The starting design is a 90-residue helical minibinder directed at a peptidase A2 domain-containing protein from Haemonchus contortus. Nothing here has been tested at the bench: the structures and all effects on binding come from computation.

Target sequence: MKLSGKGSEESDLIGERLTISLKVLGEQCQALVDTGSMISIVPVELLAKAQDKGVDLDSLSMIPKAKLKPVYDASDRRMDFLAAVYLEVELKDGCNQEVAFHISPRKEGEVIVGMNALSKLGIKMIIGKDPREENGKGARLERENKVMVAE

Starting design: MTKEERREKYRKYLPPEIFDEVTPLLSGPLSLEEVKELGKKLKKKIKKITSSEKRKKLLEAVDYFVESAEKIDPEHRASYLLFVLYLFAQ

The predicted pose of the binder on its target:
């Protein structure tokens, strides 16, 4: 499936994904920022690969599946998670916080940081003036993945 | 957590026949050939489980392990298998 048109510069129909670079379990990864999600998600694969870096999976602080509240996707379908786990998340500027992640059994999943993670990491969405005014003086959207913001 | 404490944690969630099959393997590596053989052996044991829900979850766990083991260092595959079985069995 290919989008017509070219690159990121001309698409009014499709915006870019918002990602941040973070380190989880010794792995640098690009996490999708999802402000519409109250939860953060980690794929089982990332946990498994952490063993290659010496992480003891049995030492992880786990929340068993039976203690998880139901979670629904945008289509109101119940999402399936195996458990939740507390993981240390490090931002590029050295901000380091413990964040709870729901563990997804889906293959090829990505790390998703939801509102629980954004608040703990001190990441704020700045809703500014019209982006087209950015050529002027102060209308800006300021993306937190480019700036460490202390709360 | 010690290895013994870890084994007791998993013993609560896994049928003993499954747990006892994997724990001797924790001391060494598994080749991909051994992973496939272990997967077949575990599936035979899991198919005897009377709870259809638990049987389904554990079969899914074994399939997931066999499909993903290539990405795991051979020395960590057995502990990875226990972890996957534990996650899916919940």
């Amino acid at each position: 499936m290919k989008l017509s048109g070219k690159g990121s510069e001309e698409s009014d129909l499709i915006g870019e994904r918002l990602t941040i670079s973070l380190k989880v379990l010794g792995e640098q990864c690009q996490a999708l920022v999802d402000t519409g999600s109250m939860i953060s998600i980690v794929p089982v694969e990332l946990l498994a690969k952490a063993q290659d870096k010496g992480v003891d999976l049995d030492s992880l602080s786990m929340i068993p599946k039976a203690k998880l509240k139901p979670v629904y996707d945008a289509s109101d379908r119940r999402m399936d998670f195996l458990a939740a786990v507390y993981l240390e998340v490090e931002l590029k500027d050295g901000c380091n916080q413990e964040v709870a992640f729901h563990i997804s059994p889906r293959k090829e999943g990505e790390v998703i940081v939801g509102m629980n993670a954004l608040s703990k990491l001190g990441i704020k969405m700045i809703i500014g003036k019209d982006p087209r005014e950015e050529n002027g003086k102060g209308a800006r959207l300021e993306r937190e993945n480019k700036v460490m913001v202390a709360e | 957590m010690t290895k013994e404490e870890r084994r007791e944690k998993y013993r609560k969630y896994l049928p003993p026949e499954i747990f006892d099959e994997v724990t001797p393997l924790l001391s060494g590596p598994l080749s991909l050939e051994e992973v496939k053989e272990l997967g077949k052996k575990l599936k035979k044991k899991i198919k005897k489980i009377t709870s259809s829900e638990k049987r389904k979850k554990l079969l899914e766990a074994v399939d997931y392990f066999v499909e993903s083991a290539e990405k795991i260092d051979p020395e960590h595959r057995a502990s990875y298998l226990l972890f996957v079985l534990y996650l899916f069995a919940q």

The binder's fifth helix lays Y80, F83, L87 and F88 across a nonpolar surface that includes target V44, L47, A48, L57, L82 and P105. Polar contacts surround this patch. From the binder's first helix, R6 forms salt bridges with target D56 and D58. From its fourth, E67 pairs with target K107 and K71 with target E45. Binder H76 and S79 meet target Q51, and binder D73 lies near target D52. Every substitution below is made in the binder.

## Round 1: position 73

True or false: compared with the starting design, D to T at position 73 changes binding to the target very little.

Result: False; predicted binding improves. In the loop before the fifth helix, D73 puts a negative charge beside target D52. Threonine is neutral and hydrogen-bonds to that aspartate, so a repulsion appears to give way to an attraction. T73 is carried forward.

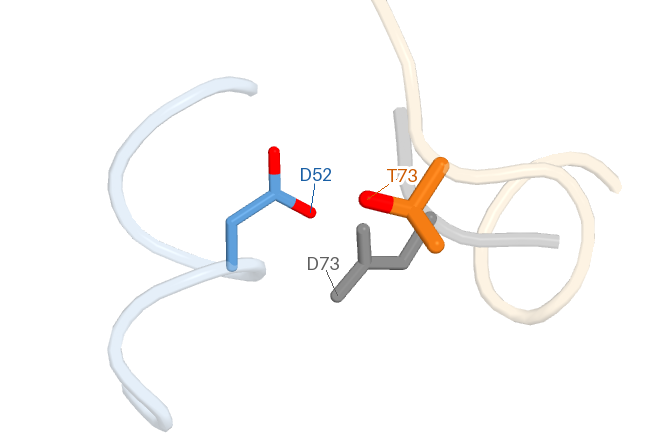
D to T at position 73 beside target D52, with the old side chain gray, the new one orange and target residues blue. These views use one predicted model apiece and draw its polar contacts as dashes; a bond that most other predictions lack is treated as absent in the text.

## Round 2: position 6

How should the variant with R to H at position 6 rank against the best design so far?

Result: Below it in predicted binding. R6 packs against target D58 and forms a salt bridge with D56. Histidine still touches D58 and hydrogen-bonds to it, but the salt bridge disappears. A shorter, mostly uncharged side chain probably serves this acidic patch less well. R6 stays.

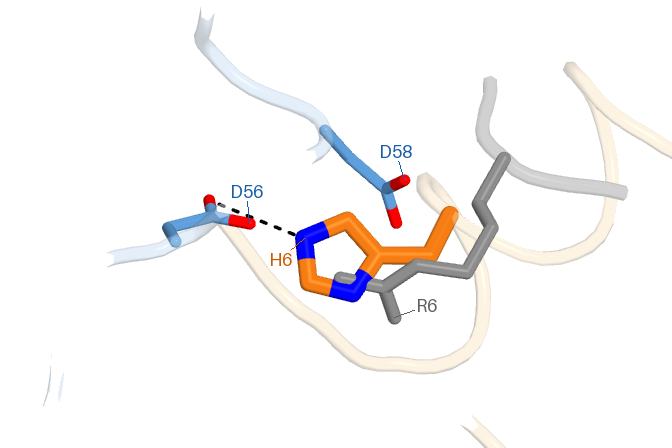
R to H at position 6, with target D56 and D58.

## Round 3: position 87

If a variant with L to E at position 87 were built, would it outbind the best design so far?

Result: Probably not; it is predicted to fall far short. L87, in the fifth helix, rests against L82 on a target strand. With glutamate, the binder has no reliable modelled placement. Burying a charge against a nonpolar surface is a likely cost, and L87 is retained.

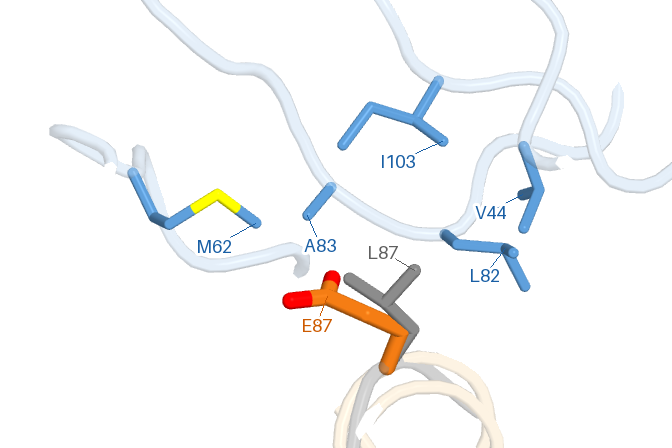
L to E at position 87, laid onto the earlier design's pose, with target V44, M62, L82, A83 and I103.

## Round 4: position 88

True or false: F to Y at position 88 leaves binding much as it is in the best design so far.

Result: False; computed binding improves. Near the end of the fifth helix, F88 contacts target L82 and P105. Tyrosine keeps the aromatic ring and the L82 contact, loses P105 and shows no new hydrogen bond, so the contacts do not explain the gain. Y88 joins T73.

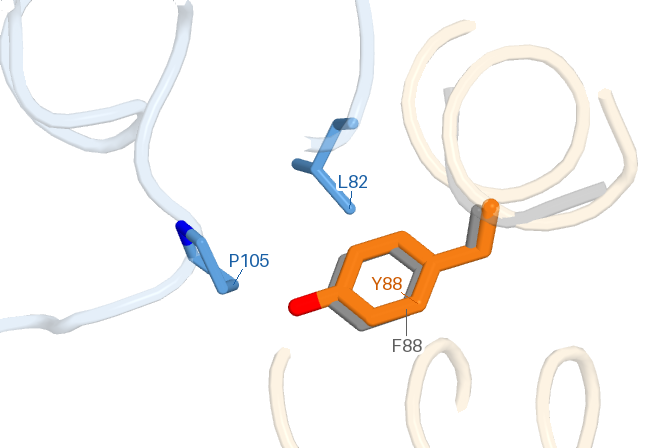
F to Y at position 88, with target L82 and P105.

## Round 5: position 6

With Y88 in place, where should R to H at position 6 rank against the best design so far?

Result: Far below it in predicted binding. Here R6 pairs with target D56 and lies against D58 and S59, while histidine holds no lasting contact. Binder Y80 also loses its hydrogen bond to the backbone of target V44 and its packing against L57. This suggests that the arginine helps seat the wider interface, and it is kept.

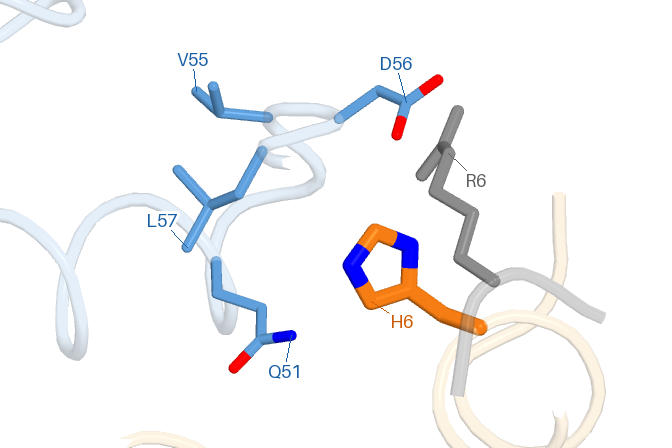
R to H at position 6, with the old binder laid onto the new pose and target Q51, V55, D56 and L57 drawn.

## Round 6: positions 7 and 76

Would a variant with R to G at position 7 and H to F at position 76 beat the best design so far?

Result: Probably not; modelled binding is much weaker. In the first helix, glycine gives up the salt bridge from R7 to target D58. In the fifth, phenylalanine still packs against target Q51 and D52 but cannot make histidine's hydrogen bond to D52. Binder T73 loses its backbone hydrogen bond to D52 and R6 leaves target S59, although binder K9 gains contact with D58. Either substitution could be responsible, and neither is kept.

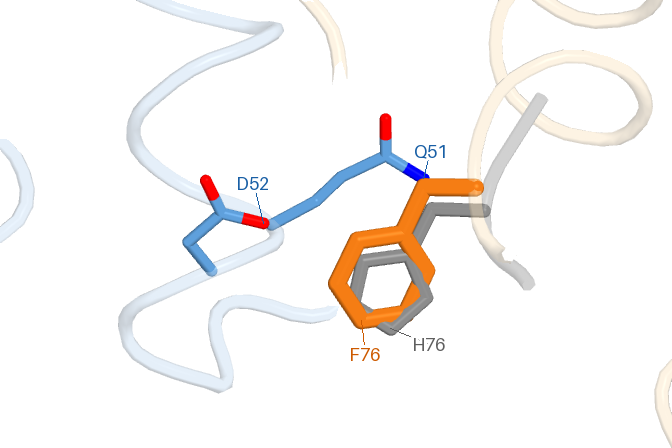
H to F at position 76, with target Q51 and D52.

## Round 7: position 87

True or false: against the best design so far, L to I at position 87 makes little difference to binding.

Result: False; predicted binding deteriorates sharply. Leucine packs against target L82, but the isoleucine variant cannot be placed with confidence. Isoleucine is similarly nonpolar, yet branches closer to the backbone. Taken with the glutamate result, this suggests that the site needs leucine's shape as well as its greasiness. L87 remains.

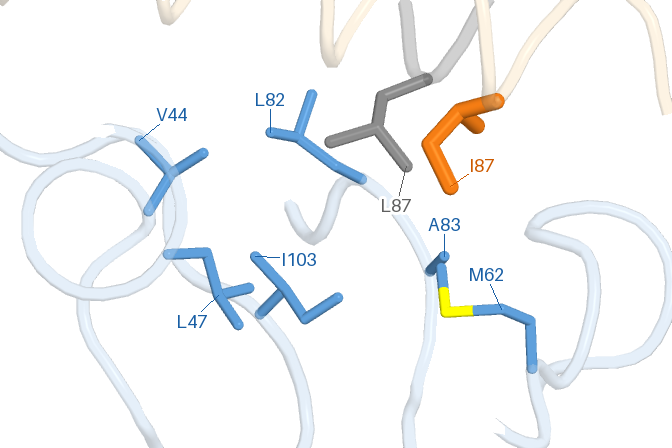
L to I at position 87, with target V44, L47, M62, L82, A83 and I103.

## Round 8: positions 67 and 86

How should E to I at position 67, together with Y to T at position 86, rank against the best design so far?

Result: Far below it in computed binding. E67 forms a salt bridge with K107 in a target loop, while Y86, in the fifth helix, only grazes target M62. The variant has no dependable pose. Removing the charge pair is a plausible cause, but the loss of the tyrosine ring may also matter. Both are dropped.

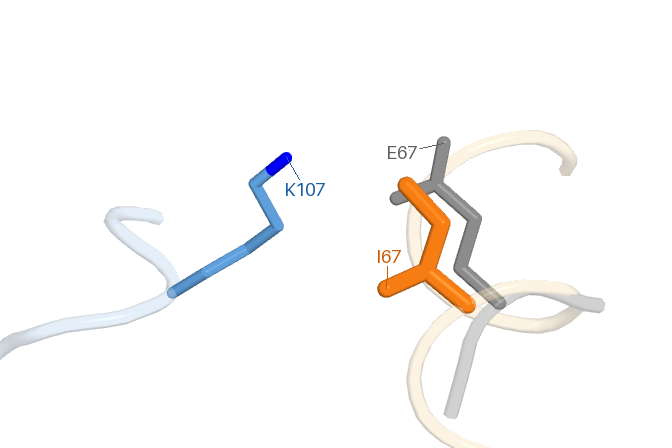
E to I at position 67, with target K107.

## Round 9: positions 9 and 64

If built, would a variant with K to P at position 9 and Y to N at position 64 outbind the best design so far?

Result: Most likely, yes; predicted binding improves. In the first helix, K9 hydrogen-bonds to the backbone of target D58, whereas proline makes no lasting contact. In the fourth, Y64 packs against target V44 and K107, whereas the smaller asparagine just brushes V44. Binder Y10 also loses its hold on D58, and R6 leaves S59.

In exchange, binder Y80 gains packing against target L47, and Y88 against P105. The fifth helix may be settling more snugly, though neither substitution can be credited alone. P9 and N64 are both carried forward.

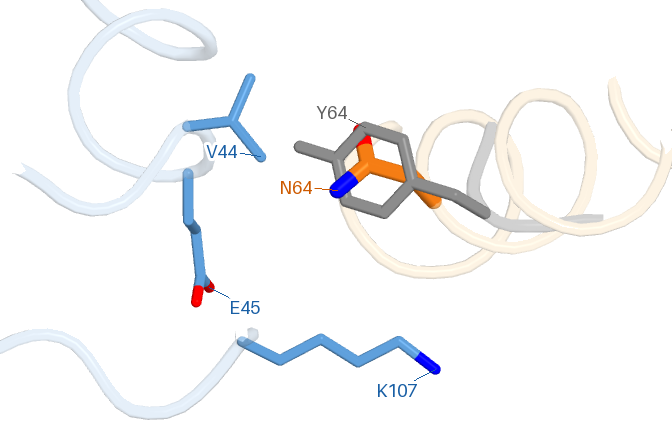
Y to N at position 64, with target V44, E45 and K107.

## Round 10: position 83

True or false: F to Y at position 83 hardly alters binding relative to the best design so far.

Result: False; predicted binding drops steeply. F83 lies against target L47 and L57, and tyrosine keeps only L57. The added hydroxyl, favorable at position 88, probably fits poorly by these leucines. F83 stays.

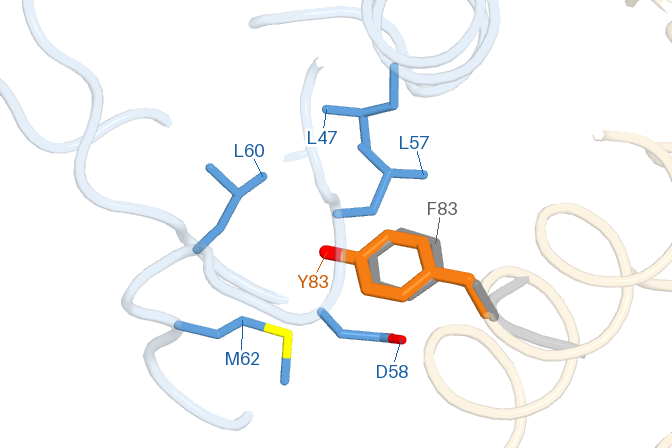
F to Y at position 83, with target L47, L57, D58, L60 and M62.

## Round 11: position 80

Where should Y to L at position 80 rank against the best design so far?

Result: Far below it in modelled binding. Y80 covers L47 and A48 on a target helix, and with leucine the binding pose becomes uncertain. The smaller side chain probably cannot replace the ring's broad surface. Y80 is retained.

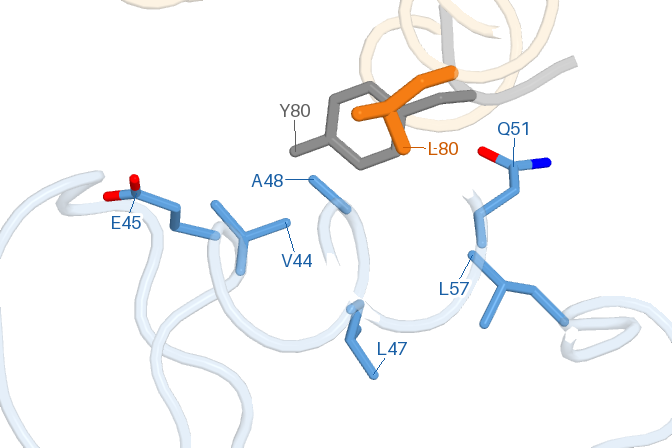
Y to L at position 80, with target V44, E45, L47, A48, Q51 and L57.

## Round 12: positions 71 and 84

Would a variant with K to T at position 71 and V to H at position 84 beat the best design so far?

Result: Probably not; it is expected to bind far more weakly. K71 now only skims target E45, K49 and D52, and V84, in the fifth helix, lightly touches V44. The variant finds no reliable placement. Such faint contacts explain little, though a larger, polar histidine might disturb the nonpolar face. Neither substitution is adopted.

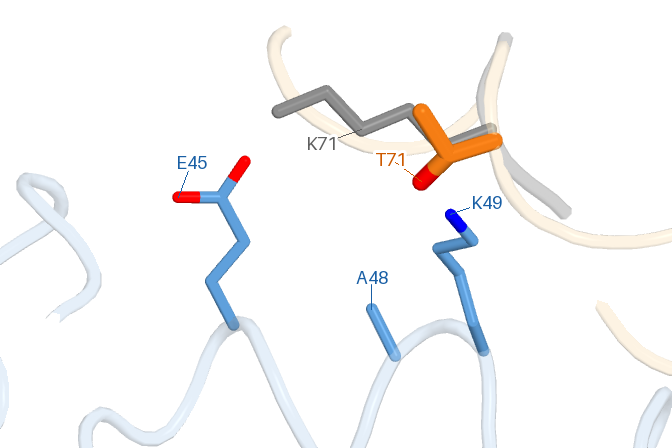
K to T at position 71, laid onto the earlier design's pose, with target E45, A48 and K49.

## Round 13: positions 67 and 90

True or false: E to R at position 67 with Q to L at position 90 binds about as well as the best design so far.

Result: False; computed binding is much worse. Arginine loses the packing and salt bridge that E67 makes with target K107. At the binder's tip, Q90 makes only glancing contacts, while leucine packs against target M62 and P64. The pose shifts, and binder R7 and H76 lose their packing against target D58 and Q51, respectively. The charge reversal is a likely contributor, but its effect cannot be separated from leucine's. Both are set aside.

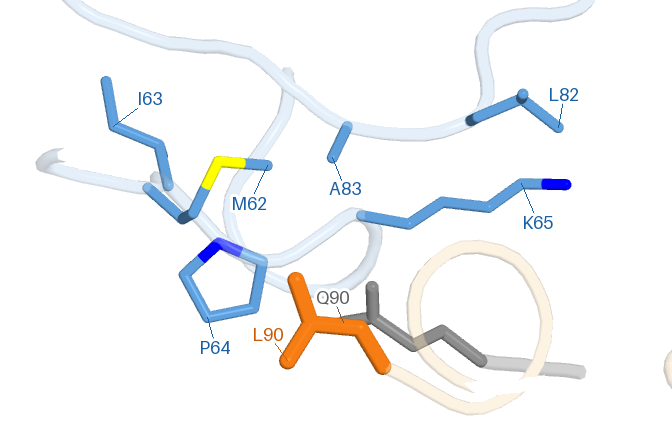
Q to L at position 90, with target M62, I63, P64, K65, L82 and A83.

## Round 14: positions 87 and 88

How should L to I at position 87, combined with Y to M at position 88, rank against the best design so far?

Result: Far below it in predicted binding. Both original residues contact target L82, and Y88 also reaches P105. The variant has no trustworthy pose. Isoleucine alone was already very costly in round 7, so this says little about methionine. L87 and Y88 remain.

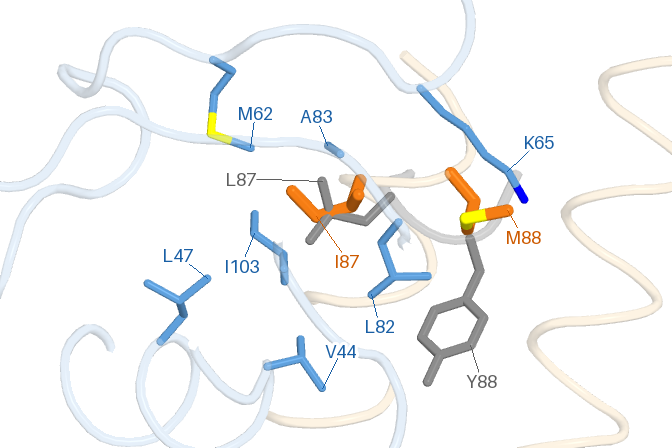
L to I at position 87 and Y to M at position 88, with target V44, L47, M62, K65, L82, A83 and I103.

## Round 15: position 67

If built, would a variant with E to K at position 67 outbind the best design so far?

Result: Probably not; predicted binding falls a long way. The salt bridge with target K107 gives way to positive charges side by side, and binder Y80 loses contact with target L47. This lone substitution supports the inference from rounds 8 and 13 that the position needs a negative charge. E67 stays.

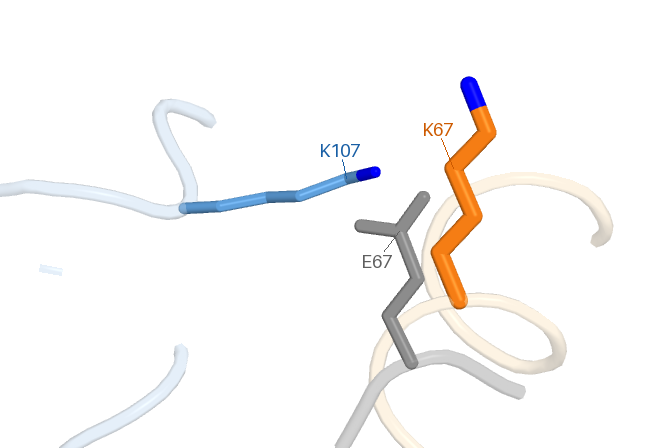
E to K at position 67, with target K107.

## Round 16: position 6

True or false: R to N at position 6 changes binding very little compared with the best design so far.

Result: False; modelled binding weakens greatly. Asparagine loses the salt bridge to target D56 and only brushes D58. Elsewhere, binder R7, Y80 and Y88 lose packing against target D58, L47 and P105, respectively. Like histidine, it seems to lack the reach and charge needed here. R6 is kept.

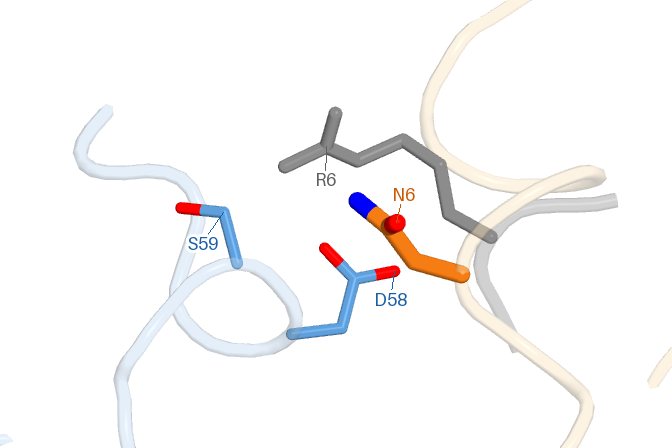
R to N at position 6, with the old binder laid onto the new pose and target D58 and S59 drawn.

## What the target wants

The best design overall comes from round 9 and carries P9, N64, T73 and Y88. It is predicted to bind far better than the starting design, with a confidently modelled interface.

Final design: MTKEERREPYRKYLPPEIFDEVTPLLSGPLSLEEVKELGKKLKKKIKKITSSEKRKKLLEAVDNFVESAEKITPEHRASYLLFVLYLYAQ

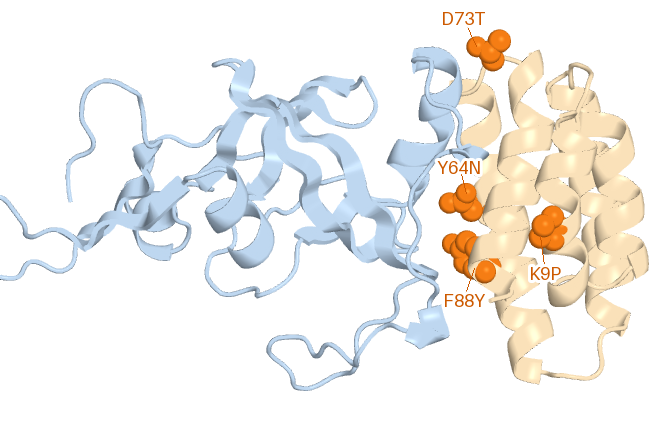
The final complex, with the target pale blue, the binder pale orange and side chains that differ from the start as orange spheres.

The predictions favor a closely fitted nonpolar face on the binder's fifth helix: Y80 over target L47 and A48, F83 against L47 and L57, L87 against L82, and Y88 against L82 and P105. Even modest departures fare badly, including leucine at 80, tyrosine at 83 and isoleucine at 87.

Around that face, they favor complementary polar groups. Binder R6 and R7 supply long, positive side chains for target D56 and D58, and E67 supplies a negative one for K107. Binder T73, H76 and S79 hydrogen-bond to the target helix bearing Q51 and D52, although the separate value of R7, H76 and S79 is untested. The predictions argue against shorter, neutral residues at 6, a positive charge at 67, and a negative charge at 73 or 87.